# Designing a nanobody against a Clostridium helix-turn-helix domain

The target is a helix-turn-helix domain from Clostridium.

Target sequence: MNNKFLFEEFKKKNITISKLACECKLAYATCYDILSGKKKNPSISSVHKIASYLNISIDKLMEDGSDEKSCIED

Starting nanobody, the first current lead: QVQLVESGGGLVQAGGSLRLACIASGRTSSILEMAWFRQAPGKEREFVAAIELSTPDAYYGESVKGRFTISRDNAKNTVYLQMNRLKPEDTAVYFCAAQFDLQEEDDDEEEILFWGQGTQVTVSS

Predicted complex (target, then binder):
Amino acid sequence: MNNKFLFEEFKKKNITISKLACECKLAYATCYDILSGKKKNPSISSVHKIASYLNISIDKLMEDGSDEKSCIED
Amino acid sequence: QVQLVESGGGLVQAGGSLRLACIASGRTSSILEMAWFRQAPGKEREFVAAIELSTPDAYYGESVKGRFTISRDNAKNTVYLQMNRLKPEDTAVYFCAAQFDLQEEDDDEEEILFWGQGTQVTVSS
Repeated sequence: MNNKFLFEEFKKKNITISKLACECKLAYATCYDILSGKKKNPSISSVHKIASYLNISIDKLMEDGSDEKSCIED
Repeated sequence: QVQLVESGGGLVQAGGSLRLACIASGRTSSILEMAWFRQAPGKEREFVAAIELSTPDAYYGESVKGRFTISRDNAKNTVYLQMNRLKPEDTAVYFCAAQFDLQEEDDDEEEILFWGQGTQVTVSS
């Protein structure tokens, strides 16, 4: 996962962690751990909720962390 | 360069009330929100409440919603947590935290939150 991209997009929204957590229906600690890079294997569901709220391309988030995603075209 | 100092903790009987204060000093103009967390011995740190400094929005953890109220006094750089109808399970060290606008901080610092030292709240039955 491209954590740098996620963090930069979070900063652009100029929102608080608490607002992100509330809107995504995630625990505050989950959002903090994902944004800070402390969680090395965040759940895809949690990442998807955050990306959807921040209006971020999931494909861009997965560029750095996944090597085989693009092999599935059907 | 911000410091957070908590106060107002103590011993209180179940059903009672306490008001915590968190005073921010230093570069307070960069703060986006201030929040309260708590941690009981042997448990994970739990979100309690947060208040944004630029909007009237406040947020609460489910276990405290309806009993706790977060408020702010921007002129004093202070955030308060009014805790009503306290229960023994509210016993914890309460920490103040602040989220900074990292766009203005150009350091290698990657911390999203700055933390205070904590203040003990003990609710006896």

Every structure and every binding effect described here is computed, not measured at the bench. Residues are numbered sequentially along each chain as shown.

## Around Thr16 and Ser18

What happens when two binder loops change together, with L32K in CDR1 and E52D in CDR2? Computed binding stays about level, so the current lead stands. Leu32 only grazes the target's Asn14, Ile15 and Thr16, while Lys32 hydrogen-bonds to Asn14 and packs against all three. Glu52 hydrogen-bonds to the target's Thr16, and the shorter Asp52 hardly reaches it. The gain at one position may offset the loss at the other.

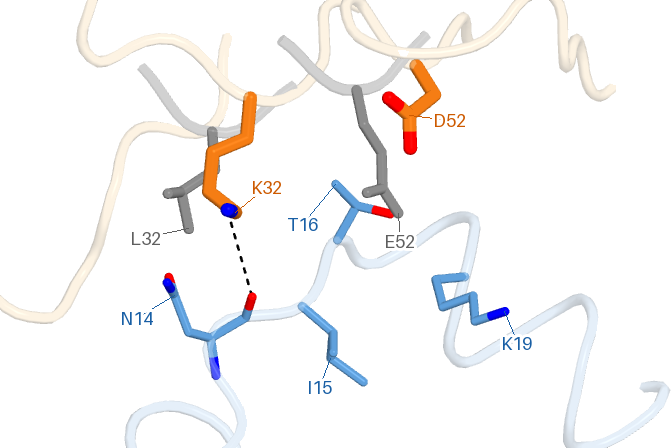
Close-up of L32K + E52D beside the target's Asn14, Ile15, Thr16 and Lys19, with the old side chains in gray, the new ones in orange and the target in blue. Each close-up shows one of several predicted models, with close polar atoms joined by dashes; a bond that most other predictions lack is treated as absent in the text.

Can the start of CDR3 take a large aromatic ring, in Q99W + E111L? This pair is a poorer predicted binder, and the lead is kept. The side chain of Gln99 hydrogen-bonds to the backbone of the target's Ile15 and Ile17, whereas Glu111 has no steady contact to lose. The variant's pose is too uncertain to read new contacts from, but tryptophan lacks glutamine's amide, which probably costs those bonds.

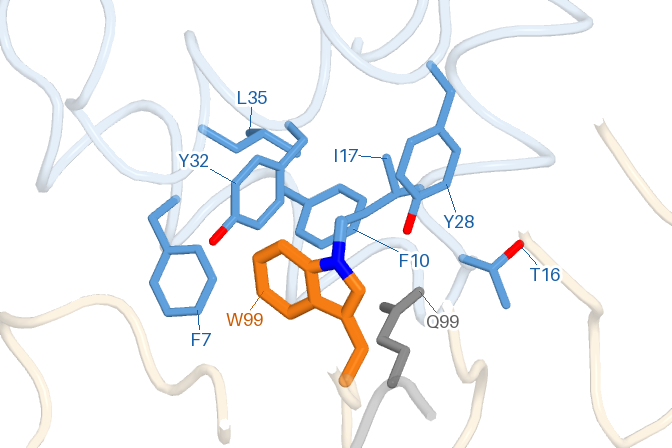
Close-up of Q99W, with the target's Phe7, Phe10, Thr16, Ile17, Tyr28, Tyr32 and Leu35.

How does CDR2 respond to E52K + Y59D? The pair scores below the current lead in the computed ranking and is dropped. Before the change, Glu52 bonds to Thr16 and Tyr59 lies against the target's Ser18. The model can't place the variant reliably. One likely factor is that aspartate offers much less surface than tyrosine for contact with Ser18.

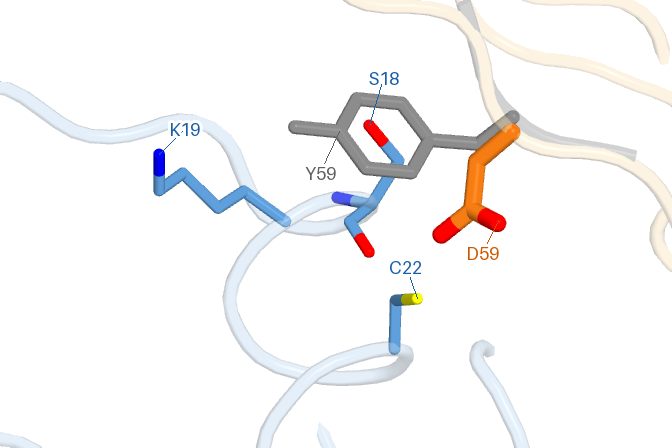
Close-up of Y59D laid onto the earlier design's pose, near the target's Ser18, Lys19 and Cys22.

## The hydrophobic patch under CDR3

Near the end of CDR3, would a slightly smaller side chain and a charged one serve, as I112V + L113R? The model says no: the pair is predicted to diminish binding, and the lead doesn't change. Ile112 sits on the target's Phe7, Ile17 and Leu35, and Leu113 on Ile17, Tyr28 and Tyr32. No dependable pose shows what replaces those contacts, but a charged arginine is probably a poor match for such a nonpolar surface.

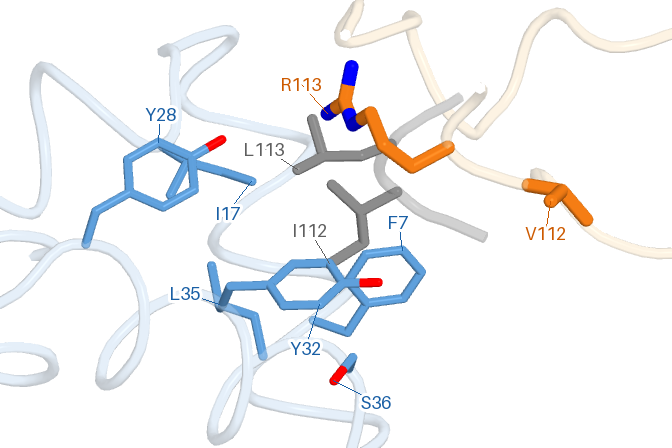
Close-up of I112V + L113R laid onto the earlier design's pose, with the target's Phe7, Ile17, Tyr28, Tyr32, Leu35 and Ser36.

## The CDR1 and CDR2 edge

Could an acid suit position 32 if the acid at position 52 goes, as in L32D + E52S? Computed binding goes down, and the lead stays. Leu32 makes only light contact to begin with, so the clearer loss is at position 52, where Glu52 holds Thr16. Serine is shorter and uncharged, which may weaken that hold, though the variant's own pose is unclear.

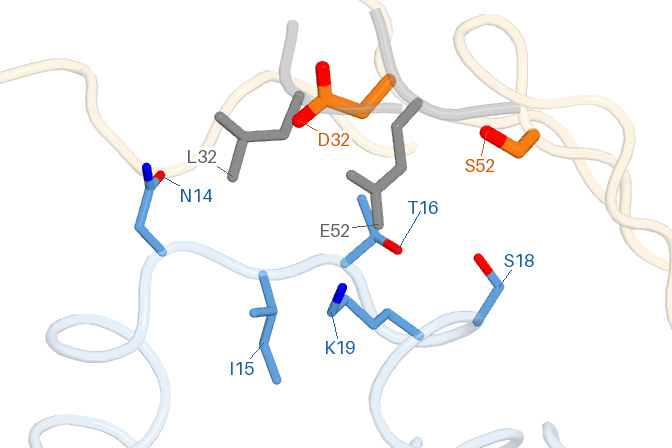
Close-up of L32D + E52S, with the target's Asn14, Ile15, Thr16, Ser18 and Lys19.

What if CDR1 gains an acid and reverses a charge right beside it, with L32E + E33K? This is computed to be unfavorable, and it isn't carried forward. In the lead, Glu33 hydrogen-bonds to Thr16 and Ser18, including the backbone of Ser18. Swapping its negative charge for a positive one plausibly disrupts that network. The variant has no trustworthy pose to confirm this, and L32E may share the blame.

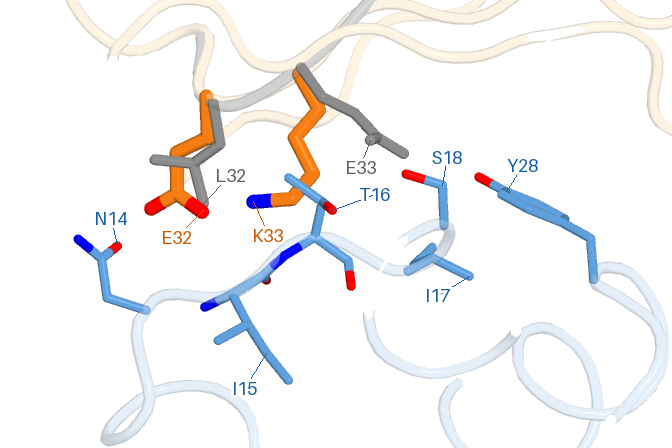
Close-up of L32E + E33K laid onto the earlier design's pose, with the target's Asn14, Ile15, Thr16, Ile17, Ser18 and Tyr28.

Can CDR2 carry a long basic side chain while CDR3 takes a proline, in E52R + L102P? The predicted ranking barely moves, so the lead remains. Arg52 gives up Thr16 and settles against the target's Ser18 and Lys19. Pro102 keeps Leu102's contact with Lys11 but loses the one with Phe7. Fresh contacts in CDR2 may make up for what is lost, although Lys19 is a like-charged neighbor for arginine.

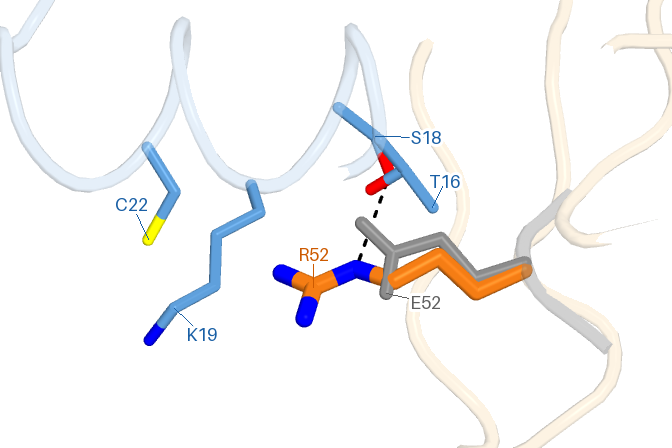
Close-up of E52R, with the old binder laid onto the new pose, near the target's Thr16, Ser18, Lys19 and Cys22.

Do two small serines do the work of a glutamate and an alanine, in E33S + A50S? They come out roughly even with the lead by prediction, and the lead is unchanged. Ser33 keeps only its contact with Thr16, losing Glu33's bonds to Ser18. Ser50, in CDR2, picks up a hydrogen bond to Ser18 that Ala50 can't make with its side chain. That exchange may explain the balance, even though Leu113 also loses touch with Ile17.

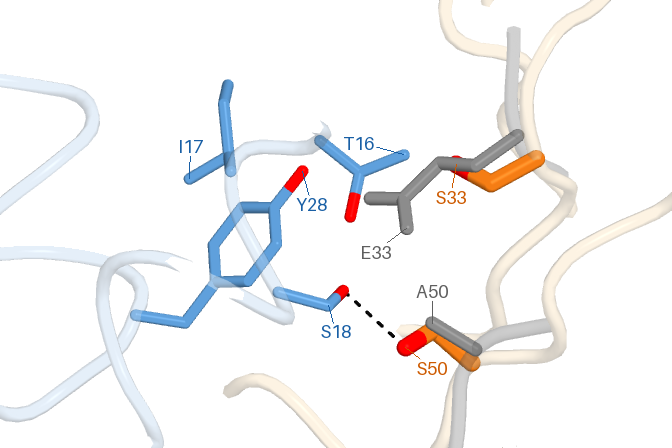
Close-up of E33S + A50S, with the target's Thr16, Ile17, Ser18 and Tyr28.

## CDR3, from Gln99 to Leu113

Back at the end of CDR3, how does I112K + L113F fare? It is a poorer predicted binder, so the lead holds. The mutations replace two aliphatic side chains that cover Phe7, Ile17, Leu35, Tyr28 and Tyr32 on the target. The new arrangement can't be read with confidence. Lysine's charge is the likelier problem on this greasy surface, but the pair doesn't separate it from phenylalanine's bulk.

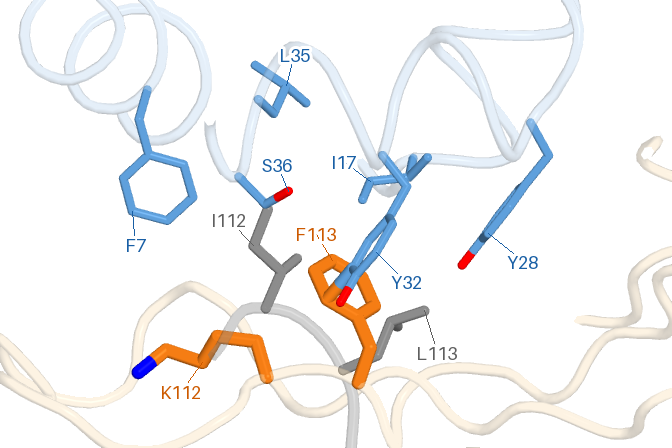
Close-up of I112K + L113F, with the target's Phe7, Ile17, Tyr28, Tyr32, Leu35 and Ser36.

Is a much gentler swap at position 113 tolerated, with L32N in CDR1 alongside L113I? This pair also scores below the lead in the model, and is set aside. Leu113 touches Ile17, Tyr28 and Tyr32, and isoleucine is just as nonpolar and the same size. The contacts therefore don't explain the drop, and no reliable pose helps to divide it between the two positions.

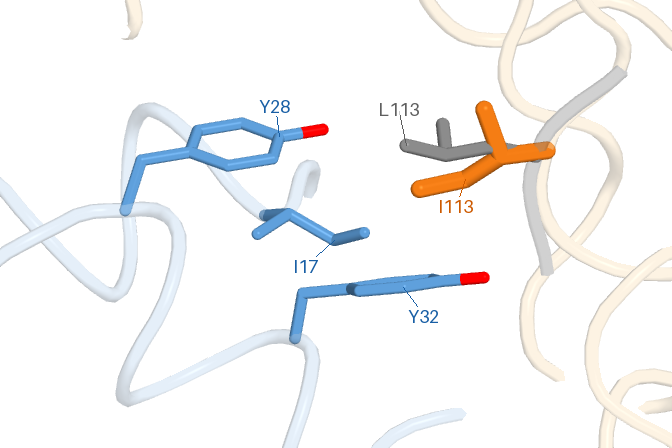
Close-up of L113I laid onto the earlier design's pose, with the target's Ile17, Tyr28 and Tyr32.

Does a nonpolar side chain work at position 99, in E52D + Q99L? Computed binding goes down again, and the lead stays put. Gln99's bonds to the backbone of Ile15 and Ile17 are at stake, along with Glu52's bond to Thr16. The variant's pose is uncertain, but leucine's side chain can't hydrogen-bond, so that link to the target is probably gone.

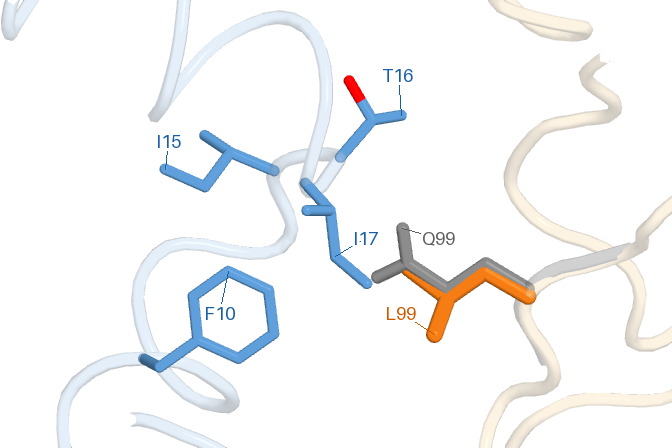
Close-up of Q99L laid onto the earlier design's pose, with the target's Phe10, Ile15, Thr16 and Ile17.

What do an aromatic ring and a reshaped aliphatic side chain do for CDR3, as L102Y + I112L? The pair is predicted to boost binding and becomes the current lead. Tyr102 still rests on the target's Phe7 and Lys11, as Leu102 did. Leu112 keeps Ile112's contacts with Phe7, Ile17 and Leu35 and adds Phe10, Tyr32 and Ser36. That wider nonpolar contact is a likely source of the gain, though the two mutations arrive together.

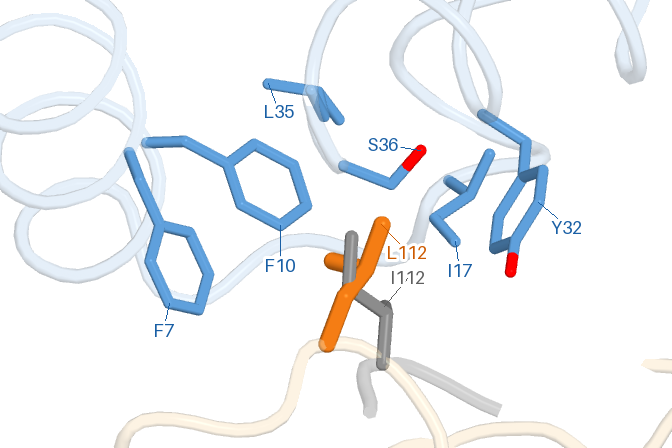
Close-up of I112L, with the target's Phe7, Phe10, Ile17, Tyr32, Leu35 and Ser36.

## CDR1 beside Asn14

With that lead, what does CDR1 do with S30I + L32K? This is a better predicted binder, and both mutations are carried forward. Residue 30 has no steady target contact before or after. Lys32, in place of a loosely placed leucine, hydrogen-bonds to Asn14 through both its side chain and its backbone, and packs against Thr16. Lysine's long, polar side chain probably suits this spot, and Tyr102 also gains contact with Phe10.

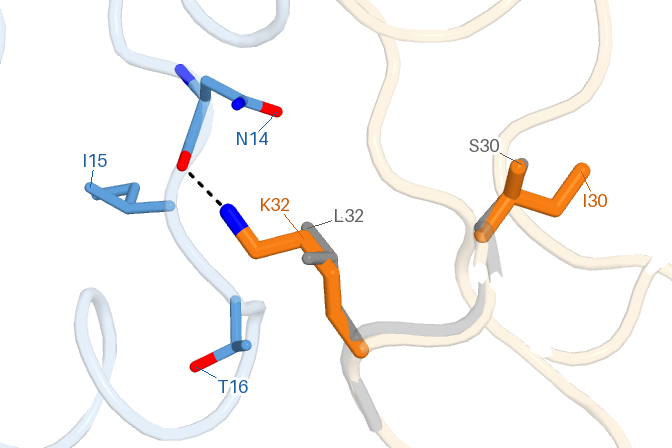
Close-up of S30I + L32K, with the target's Asn14, Ile15 and Thr16.

Can the new lysine become an asparagine while CDR3 takes an acid, in K32N + L113D? Computed binding falls sharply, and the lead survives. Lys32's bonds to Asn14 are at risk, as is Leu113's contact with Ile17 and Tyr32. Without a dependable pose the shares can't be told apart, but a charged aspartate is likely a bad fit against those nonpolar and aromatic neighbors.

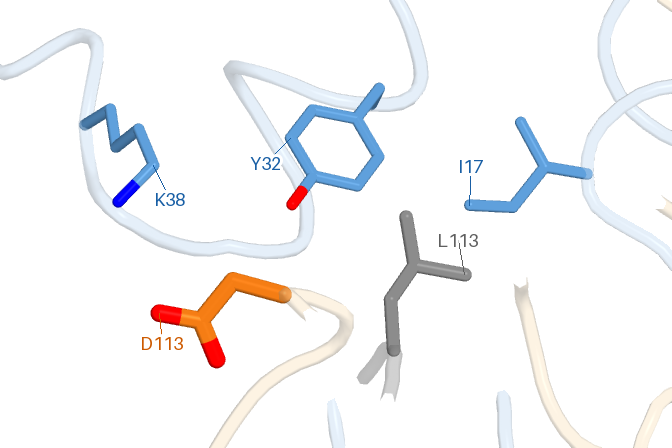
Close-up of L113D, with the target's Ile17, Tyr32 and Lys38.

## CDR3 and its neighbors

Does one extra carbon matter at position 101, with D101E beside L113F? The pair is computed to be unfavorable, and the lead is kept. Asp101 hydrogen-bonds to Asn14, but Glu101 hardly meets it. Phe113 touches the same Ile17 and Tyr32 as Leu113. The lost bond is thus a plausible cause, along with contacts that Tyr102 and Gln103 lose to Phe10 and Asn14.

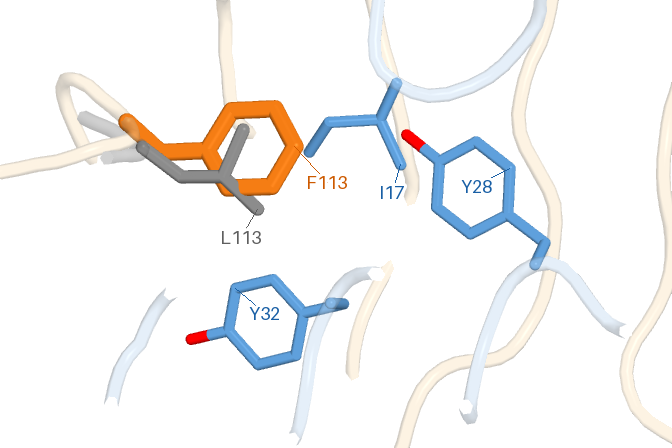
Close-up of L113F, with the target's Ile17, Tyr28 and Tyr32.

What follows from shortening one acid in CDR2 and removing another from CDR3, in E52D + E110T? The pair scores above the current lead by prediction and replaces it. Asp52 keeps the hydrogen bond to Thr16, though it gives up contact with Ser18. Glu110 sits near the target's like-charged Glu8, and uncharged Thr110 probably relieves that repulsion. The gain comes despite the loss of a backbone hydrogen bond from Glu109 to Lys11.

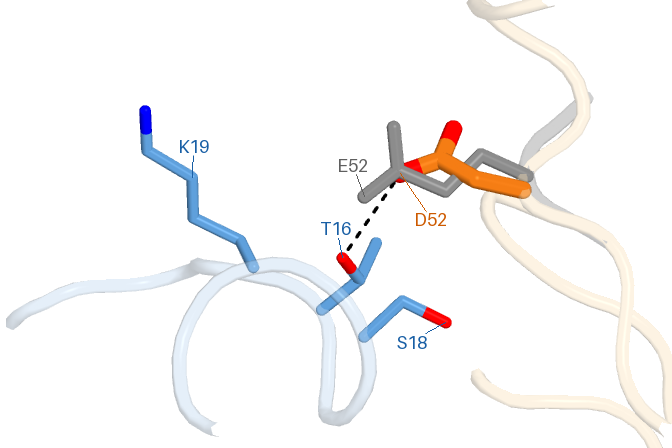
Close-up of E52D, with the target's Thr16, Ser18 and Lys19.

Can the tyrosine move along CDR3, in effect, through Y102N + L113Y? The prediction drops by a wide margin, and the lead stays. Tyr102 lies against Phe10, Lys11 and Asn14, and its backbone bonds to Asn14. Asparagine is smaller and has no ring to cover that surface, a likely part of the loss. The pose is unclear, and Tyr113 may contribute too.

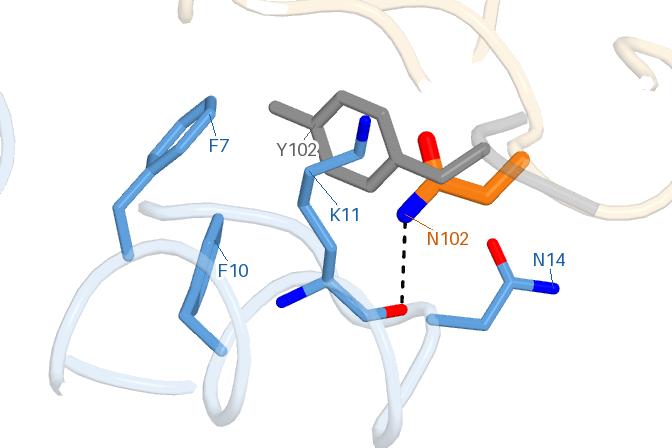
Close-up of Y102N, with the target's Phe7, Phe10, Lys11 and Asn14.

Would small hydroxyl side chains do in both loops, as D52S + Y102T? This is a far poorer predicted binder, and it goes no further. Ser52 loses Asp52's hold on Thr16. Thr102 hydrogen-bonds to Asn14 and the backbone of Lys11, but no longer packs against Phe10. Added polar bonds apparently don't make up for the missing ring and the lost acid.

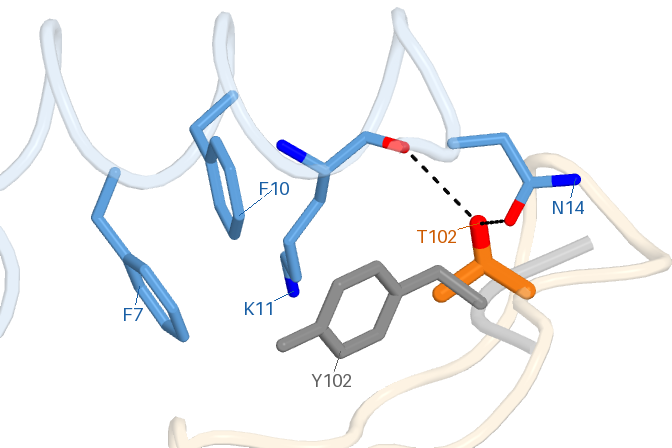
Close-up of Y102T, with the target's Phe7, Phe10, Lys11 and Asn14.

And what if the acid shifts by one place, with D101Q + Y102D? Computed binding goes down steeply, leaving the lead as it was. Gln101 barely meets Asn14, where Asp101 bonds to it, and Asp102 only brushes Lys11 and Asn14. Gln103 loses its contact with Asn14 as well. An acid beside Lys11 might sound attractive, but it probably can't replace tyrosine's broad surface.

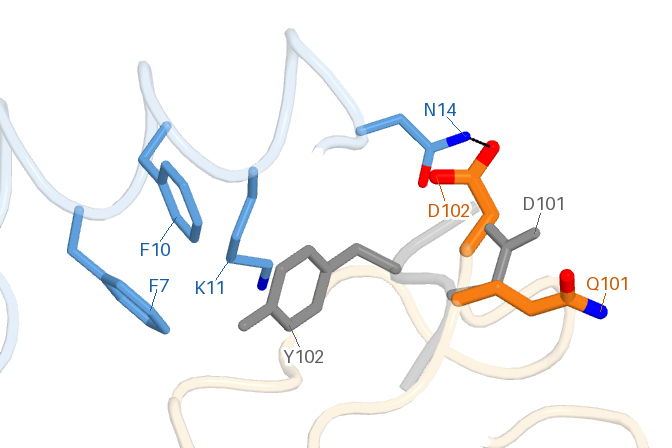
Close-up of D101Q + Y102D, with the target's Phe7, Phe10, Lys11 and Asn14.

The overall best is therefore the lead carrying S30I + L32K + E52D + L102Y + E110T + I112L. It is predicted to bind far better than the start, with moderate confidence in its modelled interface.

Final sequence: QVQLVESGGGLVQAGGSLRLACIASGRTSIIKEMAWFRQAPGKEREFVAAIDLSTPDAYYGESVKGRFTISRDNAKNTVYLQMNRLKPEDTAVYFCAAQFDYQEEDDDETELLFWGQGTQVTVSS

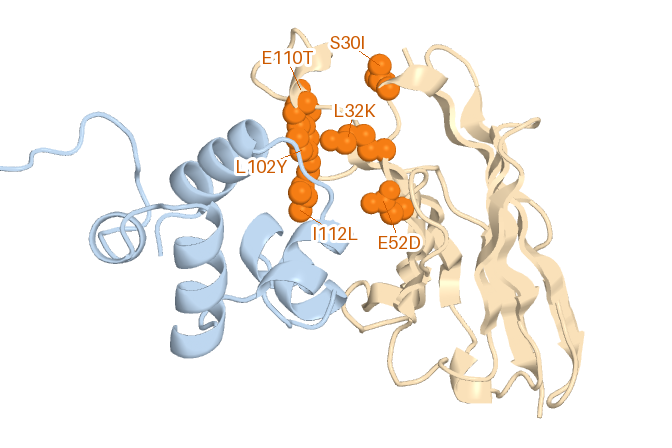
The whole final complex, with the target in pale blue, the binder in pale orange and the side chains that differ from the start as orange spheres.

## What this target wants from a binder

The predictions favor a nonpolar core at the end of CDR3. Leucine at 112 covers the patch from Phe7 to Ser36, while pairs with valine or lysine there fare worse. Leucine at 113 meets Ile17 and Tyr32, and every pair that replaces it, whether with a charged, aromatic or isoleucine side chain, loses ground. Each of those pairs carries a second mutation, so the preference is strong but not isolated.

Position 102 favors tyrosine against Phe10, Lys11 and Asn14. Once it is in place, pairs bringing asparagine, threonine or aspartate all fall far behind. Around it, the predictions favor polar side chains that fit closely: glutamine at 99 for the backbone of Ile15 and Ile17, aspartate at 101 for Asn14, and lysine at 32 for Asn14 and Thr16.

CDR2 is less clear-cut. An acid at 52 can hold Thr16, and aspartate is in the best design, yet the same change ties or loses with other partners. Glutamate at 33 bonds well to Ser18, though the serine pair at 33 and 50 comes out even. Tyrosine at 59 looks worth keeping for its contact with Ser18.

What the predictions advise against is charge on the nonpolar patch, small side chains in place of Tyr102, and probably an acid near the target's Glu8.